Researcher: The target is a DUF3107 domain-containing protein, with this sequence: MDVKIGVTDSNRELVVSSASQPDEIEALVAKSLEDPKGTLTLVDDKGRRVIVPSARIAYVEIAPSDTRRVGFAVTA

The starting binder is a nanobody: EVQLVESGGGLVQPGGSLTLSCAASGFPVGSYTMAWYRQAPGKKRELVAGIFPSGITLYMDSVKGRFTISRDNAKNSVYLQMNSLRAEDTAVYYCATSPRRVIYFYEPENMLWGQGTLVTVSS

Predicted structure:
Amino acid sequence: MDVKIGVTDSNRELVVSSASQPDEIEALVAKSLEDPKGTLTLVDDKGRRVIVPSARIAYVEIAPSDTRRVGFAVTA
Amino acid sequence: EVQLVESGGGLVQPGGSLTLSCAASGFPVGSYTMAWYRQAPGKKRELVAGIFPSGITLYMDSVKGRFTISRDNAKNSVYLQMNSLRAEDTAVYYCATSPRRVIYFYEPENMLWGQGTLVTVSS
Repeated sequence: MDVKIGVTDSNRELVVSSASQPDEIEALVAKSLEDPKGTLTLVDDKGRRVIVPSARIAYVEIAPSDTRRVGFAVTA
Repeated sequence: EVQLVESGGGLVQPGGSLTLSCAASGFPVGSYTMAWYRQAPGKKRELVAGIFPSGITLYMDSVKGRFTISRDNAKNSVYLQMNSLRAEDTAVYYCATSPRRVIYFYEPENMLWGQGTLVTVSS
């Protein structure tokens, strides 16, 4: 699952490939953003840490677990 | 058609309460991150509160402990309970979502917006 983070004053988008469930990521985002002095820390599926100060986050996109099934519809 | 319609705004005294409603059509509210934004005269729209598909809620520091966002999937609606209202809460309140399932904390883009409902807090 991919978590995309927009950073203020930058056109770069951080992408974290996480093994966590979507609701676990949502909880981390909610907690970090309710503390403007804190950080959002995500760990990707290779153990790398991505740390973003809460004040620098402009947006967060959490891809649903079934987005890999998006494409041409194979209708039944 | 995809549409959001806010209601419940009005005039209220400081310390008072209001409940805003947002009725959605054309998509299920439970599958998207739904949010309330507000815009005071001469200011940018700012995030107030959000609710993720999981039901996890998020509040900006200025409203935490006073406002509660909730969702009723059967009525396809989102609500904002506003308590302990202050003059600074005076704004047009907008219900919003993004088709990209993204939440913006700064300068929201490409959002589906409702028409807004005015909340005036005045003594």

Where do they meet?

Modeller: The binder's CDR2 loop lies against a target helix, from Asp23 to Glu34, while CDR3 pairs with the target strand around Ala58 to Glu61. Numbering is sequential along each chain, with no antibody scheme. All structures and outcomes here are computed predictions, and none has been checked by experiment.

Researcher: The start is our incumbent, the design to beat. What happens with Ile56→Lys/Phe105→Ser?

Modeller: Binder Ile56 rests on target Asp23 and Ala27, and binder Phe105 on target Tyr59. The pair is computed to be unfavorable. No reliable pose emerges; losing nonpolar surface may be the cost, but neither change can be singled out.

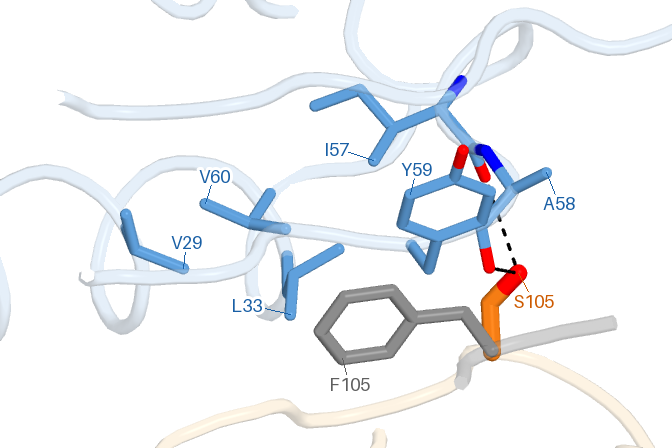
Phe105→Ser, with the old side chain gray, the new one orange, and target residues, including Leu33, Ala58 and Tyr59, blue. The close-ups each come from a single predicted structure, whose polar contacts are dashed; some don't hold up in repeat predictions, and the text doesn't count them.

Researcher: How about Ser54→Thr/Arg100→Leu?

Modeller: Binder Ser54 touches target Asp23 and hydrogen-bonds to Glu26, while binder Arg100 has no consistent partner. This trial is computed to be strongly unfavorable. The binder cannot be placed with confidence, and either change could be responsible.

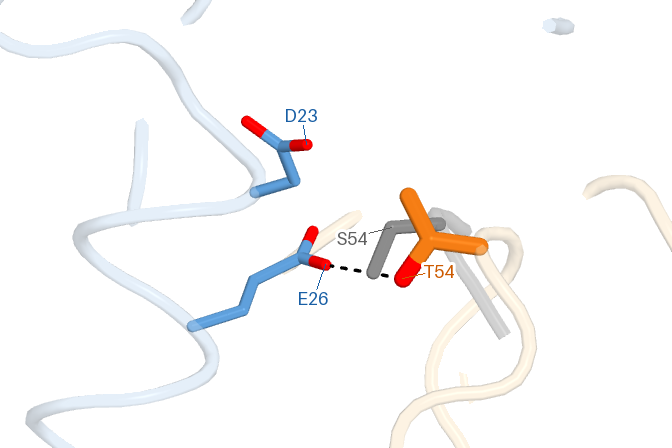
Ser54→Thr beside target Asp23 and Glu26.

Researcher: And Arg100→Asn alone?

Modeller: The arginine makes no steady contact in the incumbent. Replacing it is computed to be unfavorable, and the pose becomes uncertain. Contacts don't explain this, though a positive charge might suit the acidic target surface nearby.

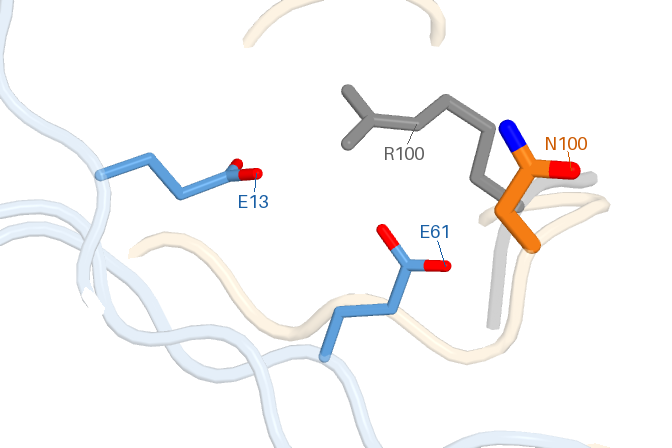
Arg100→Asn with target Glu13 and Glu61.

Researcher: What does Ser54→Asn do?

Modeller: It replaces the serine that meets target Asp23 and Glu26, and the result is computed to be unfavorable. There is no dependable pose to inspect, but the longer amide may fail to reproduce the hydroxyl's hydrogen bond.

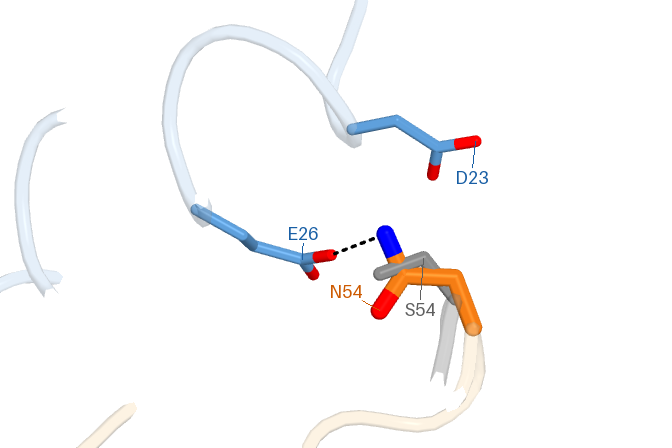
Ser54→Asn next to target Asp23 and Glu26.

Researcher: What about Leu58→Gln?

Modeller: Binder Leu58 sits against Ala30 and Leu33 on the target helix. Glutamine there is computed to be unfavorable. Its contacts are unresolved, but a polar amide is plausibly a poor match for that nonpolar patch.

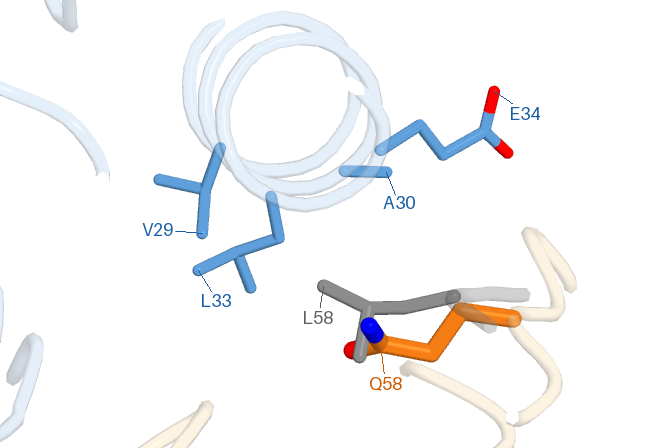
Leu58→Gln with target Val29, Ala30, Leu33 and Glu34.

Researcher: Suppose we take Ser54→Tyr/Leu58→Ile/Ile103→Leu.

Modeller: The first two positions hold the helix contacts just described, and binder Ile103 shares a backbone hydrogen bond with target Val60. The combination is computed to be about neutral, so the start remains the incumbent. In a shifted pose, the tyrosine reaches target Pro22, Asp23 and Glu26, while the other two positions keep their partners. Binder Phe52 picks up target Val29, and binder Leu112 target Phe72. Gains and losses may cancel.

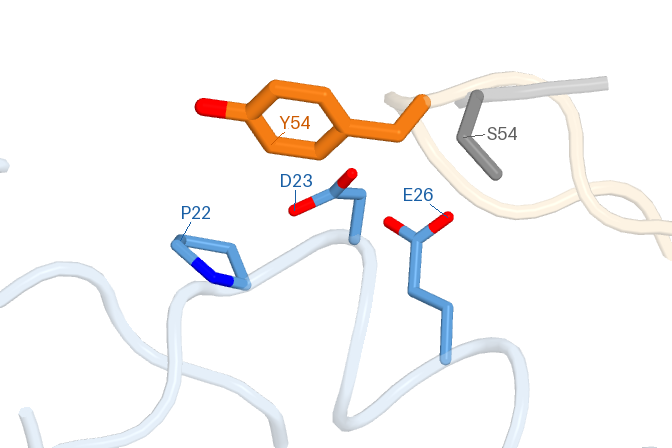
Ser54→Tyr with target Pro22, Asp23 and Glu26.

Researcher: How does Arg101→Val fare?

Modeller: Binder Arg101 leans on target Pro64. The change is computed to be favorable and enters the incumbent. Valine only grazes target Val60, Glu61 and Ile62, while binder Glu107 gains a contact with target Tyr59. With so little direct contact, valine may help by favoring the extended backbone used in strand pairing.

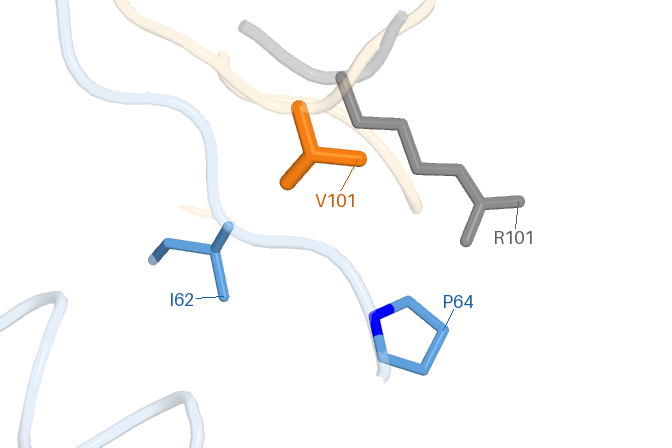
Arg101→Val near target Ile62 and Pro64.

Researcher: On that background, what of Leu58→Gln/Arg100→Lys/Glu107→Asp?

Modeller: Here binder Leu58 touches target Ala30 and Glu34, binder Arg100 forms a salt bridge with target Glu61, and binder Glu107 meets target Tyr59. The set is computed to be strongly unfavorable, with no trustworthy pose. The glutamine was costly alone and probably contributes; the shares of the other two are unknown.

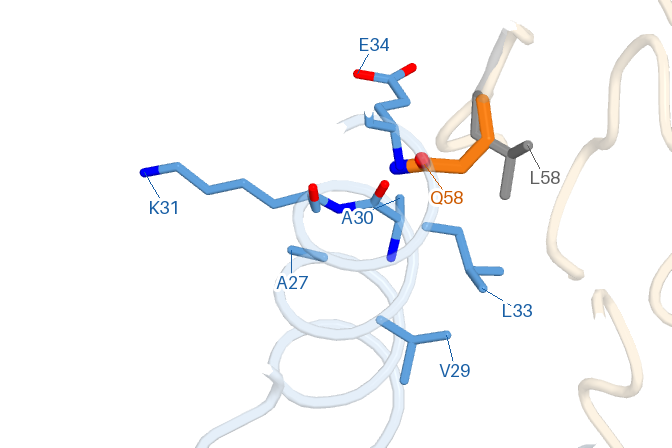
Leu58→Gln, laid onto the earlier design's pose, with target Ala30, Leu33 and Glu34.

Researcher: And Phe52→Leu/Val102→Thr?

Modeller: Binder Phe52 covers target Glu26, Val29 and Ala30, and binder Val102 lies against target Glu61. Together the changes are computed to be strongly unfavorable. The binder's placement is unclear, and with helix and strand contacts both altered, this trial cannot separate them.

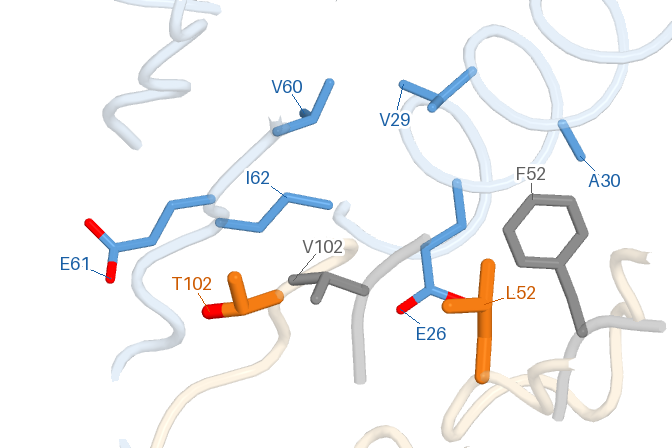
Phe52→Leu and Val102→Thr with target residues including Glu26, Val29, Ala30 and Glu61.

Researcher: What about Phe52→Met by itself?

Modeller: That swaps out the ring lying on those three helix residues. It is computed to be unfavorable. Methionine reaches the same three, and binder Val2 gains target Phe72, so the list of partners doesn't explain the loss. A flexible chain may cover the helix less snugly than a flat, rigid ring.

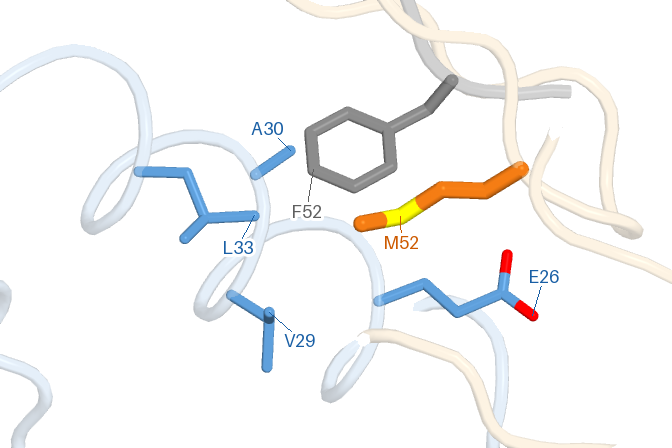
Phe52→Met against target Glu26, Val29, Ala30 and Leu33.

Researcher: What comes of Ser54→Arg/Tyr59→Phe/Tyr104→His?

Modeller: Binder Ser54 touches target Asp23 and has two hydrogen bonds to Glu26, one involving backbone. Binder Tyr59 has a backbone hydrogen bond to target Glu34, and binder Tyr104 rests on the target's own Tyr59. This variant is computed to be unfavorable. Both backbone bonds survive and arginine adds target Pro22, but the other bond to Glu26 goes, and histidine only brushes target Ala58 and Tyr59. Either loss could matter.

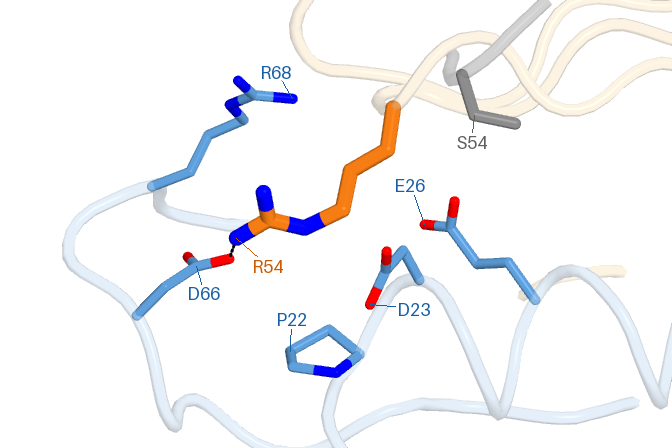
Ser54→Arg with target residues including Pro22, Asp23 and Glu26.

Researcher: And Val102→Thr on its own?

Modeller: The valine contacts target Glu61. Its replacement is computed to be about neutral and is not kept. Threonine, similar in shape, touches target Val60 and Glu61. That points to Phe52→Leu as the likely cause of the earlier pair's decline.

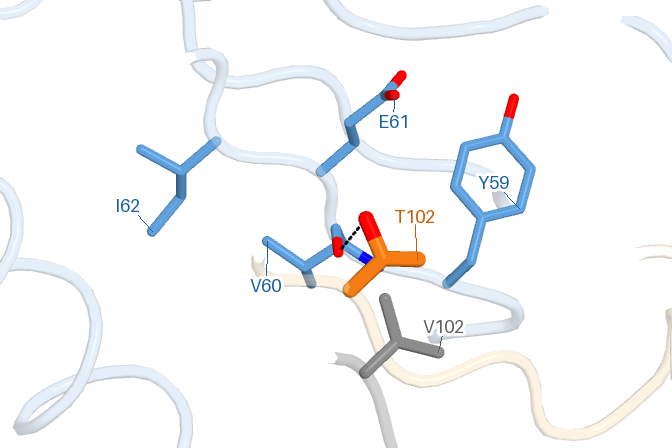
Val102→Thr along target Tyr59, Val60, Glu61 and Ile62.

Researcher: What does Phe52→Pro give?

Modeller: Again the ring over target Glu26, Val29 and Ala30 is removed. The effect is computed to be strongly unfavorable, and no convincing pose remains. Proline offers less surface and restricts the backbone, so it may both uncover the helix and distort CDR2.

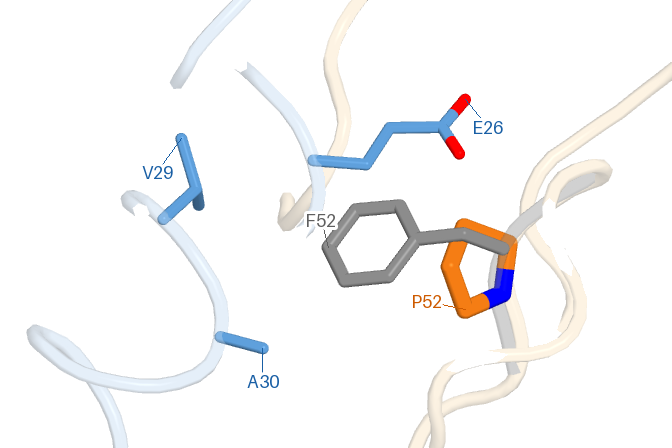
Phe52→Pro, laid onto the earlier design's pose, with target Glu26, Val29 and Ala30.

Researcher: How about Val101→Tyr/Val102→Thr/Phe105→Arg?

Modeller: Binder Val101 skims the strand, and Val102 touches target Glu61. Binder Phe105 now rests on target Leu33 and Ala58, with a backbone hydrogen bond to the latter. The trio is computed to be favorable and becomes the incumbent.

The tyrosine pairs its backbone with target Ile62 and contacts Ala63 and Pro64, and the threonine meets target Tyr59. The arginine keeps the Leu33 contact and Ala58 bond, adding hydrogen bonds to the backbone of target Leu33 and Ser54. Binder Val2, Phe27 and Leu112 gather on target Phe72, while binder Glu107 leaves target Tyr59. Longer strand pairing and burial of Phe72 could explain the gain. The threonine was neutral alone, but neither other change is isolated.

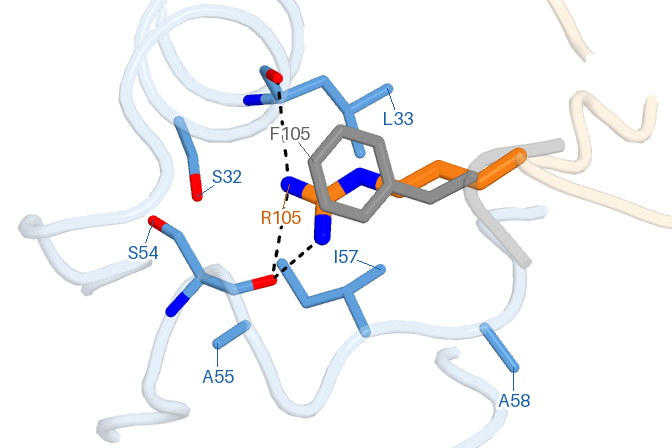
Phe105→Arg with target residues including Leu33, Ser54 and Ala58.

Researcher: What happens with Ser98→Thr?

Modeller: Binder Ser98 makes only glancing contact with target Phe72. Adding the methyl group is computed to be strongly unfavorable. Threonine has no stable partner, the pose moves, and binder Val2, Phe27 and Tyr32 all lose Phe72, although new contacts form with target Glu34, Pro36 and Ile62. The branched side chain may disturb the loop shape that accommodates Phe72.

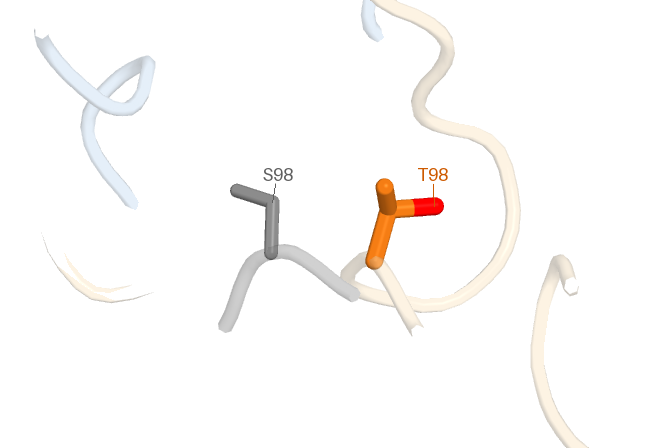
Ser98→Thr, with no target residue close enough to draw.

Researcher: And Leu58→Ile/Tyr104→Phe?

Modeller: The leucine lies on target Ala30 and Glu34, the tyrosine on target Tyr59. This pair is computed to be strongly unfavorable. Both replacements keep those partners and isoleucine adds target Leu33, while binder Tyr101 loses target Pro64. Such small differences don't readily account for so large an effect.

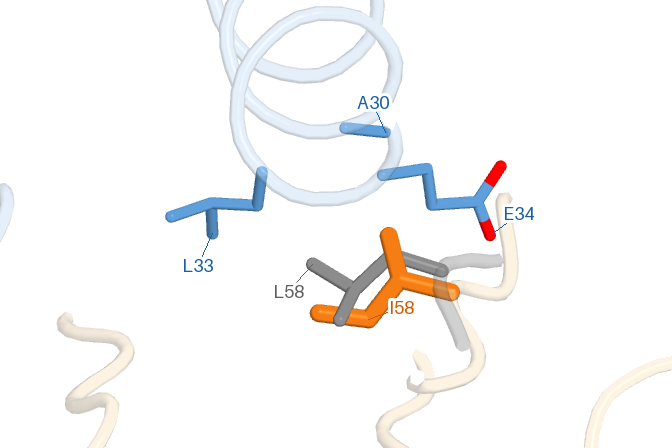
Leu58→Ile beside target Ala30, Leu33 and Glu34.

Researcher: What about Thr57→Ala/Arg105→Pro?

Modeller: Binder Thr57 lightly touches target Ala30 and Glu34. Binder Arg105 rests on target Leu33 and hydrogen-bonds to the target backbone at Leu33, Ser54 and Ala58. The two changes are computed to be favorable, and both are carried forward. Alanine stays just as peripheral, and proline sits on target Leu33 and Ala58 without those hydrogen bonds. Its ring may stiffen the loop while covering nonpolar surface, though the alanine could also contribute.

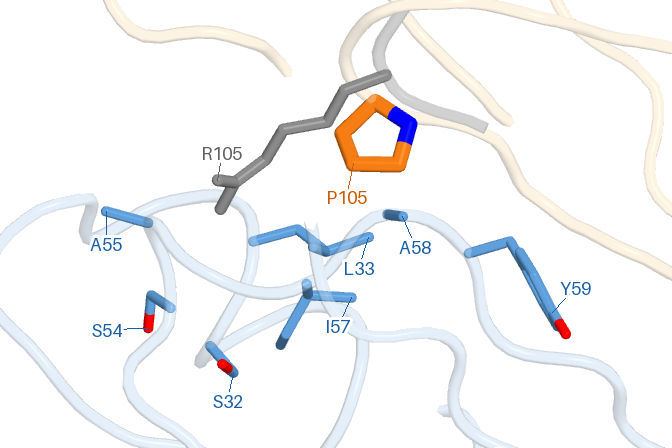
Arg105→Pro with target residues including Leu33, Ser54 and Ala58.

Researcher: How does Ile103→Met do?

Modeller: Binder Ile103 contacts target Leu33 and pairs with the backbone of target Val60. Methionine is computed to be strongly unfavorable. It holds no lasting contact, the pose shifts, binder Pro99 loses target Val74, and binder Leu112 loses target Phe72. Leucine kept the Val60 bond in an earlier combination, so a branched aliphatic side chain may be what secures this position.

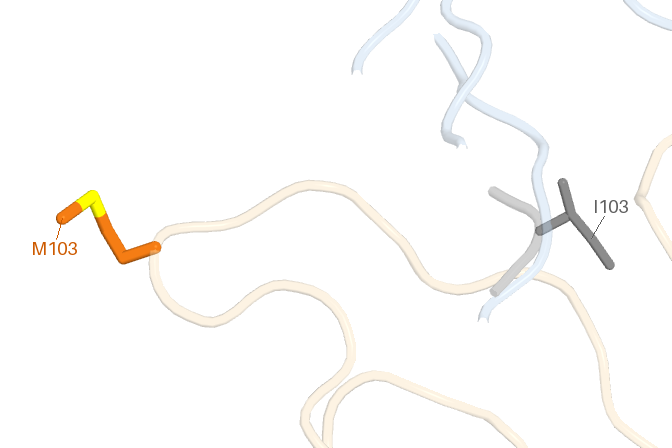
Ile103→Met, with the old binder laid onto the new pose and no target residue near enough to draw.

Researcher: And Ser31→Asn?

Modeller: Binder Ser31, in CDR1, just reaches target Arg69. The change is computed to be about neutral, leaving the incumbent in place. Asparagine makes the same faint contact, which suggests an undemanding position at the rim.

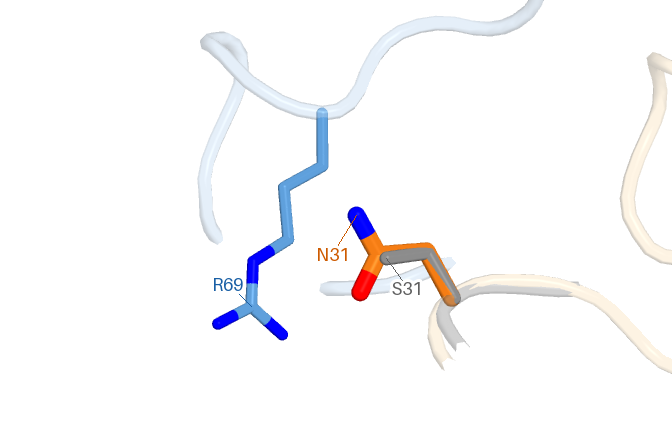
Ser31→Asn near target Arg69.

Researcher: Which design ranks highest overall?

Modeller: The one carrying Thr57→Ala/Arg101→Tyr/Val102→Thr/Phe105→Pro. Relative to the start it is computed to be strongly favorable, and its interface is predicted with confidence.

Its sequence is: EVQLVESGGGLVQPGGSLTLSCAASGFPVGSYTMAWYRQAPGKKRELVAGIFPSGIALYMDSVKGRFTISRDNAKNSVYLQMNSLRAEDTAVYYCATSPRYTIYPYEPENMLWGQGTLVTVSS

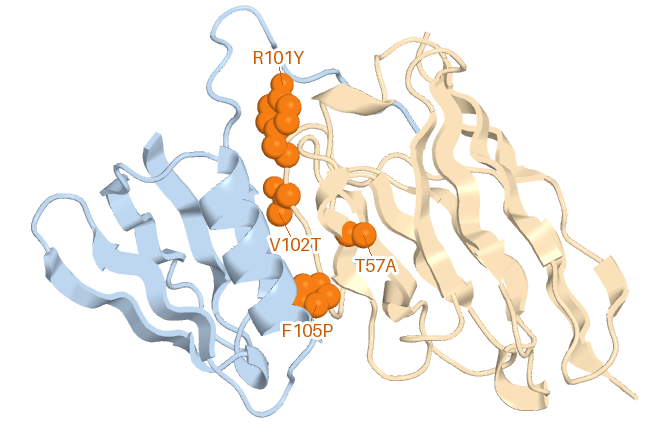
The whole final complex, with the target pale blue, the binder pale orange, and side chains that differ from the start as orange spheres.

Researcher: So what does this target want from a binder?

Modeller: The predictions favor covering three areas. On the target helix, they favor an aromatic ring at binder Phe52, a small hydroxyl at binder Ser54 for target Glu26, and nonpolar binder Leu58, probably with Ile56. Binder Tyr59 and Lys64 supply a backbone hydrogen bond and a salt bridge to target Glu34.

Along the strand, they favor backbone pairing from binder Tyr101 and a branched Ile103 to target Ile62 and Val60, with binder Tyr104 on target Tyr59 and binder Pro105 on target Leu33 and Ala58. Support for Tyr101, Tyr104 and Pro105 comes only from combined changes. Binder position 102 accepts valine or threonine, and Arg100 is best retained.

At target Phe72, they favor a largely nonpolar cradle of binder Val2, Phe27, Tyr32, Thr97, Pro99 and Leu112, with a small serine at binder position 98.

The changes to avoid, by these predictions, are removing the binder's ring at 52, placing an amide at 54, 58 or 100, and using threonine at 98 or methionine at 103. Even a pair as conservative as Leu58→Ile/Tyr104→Phe can carry a large computed cost.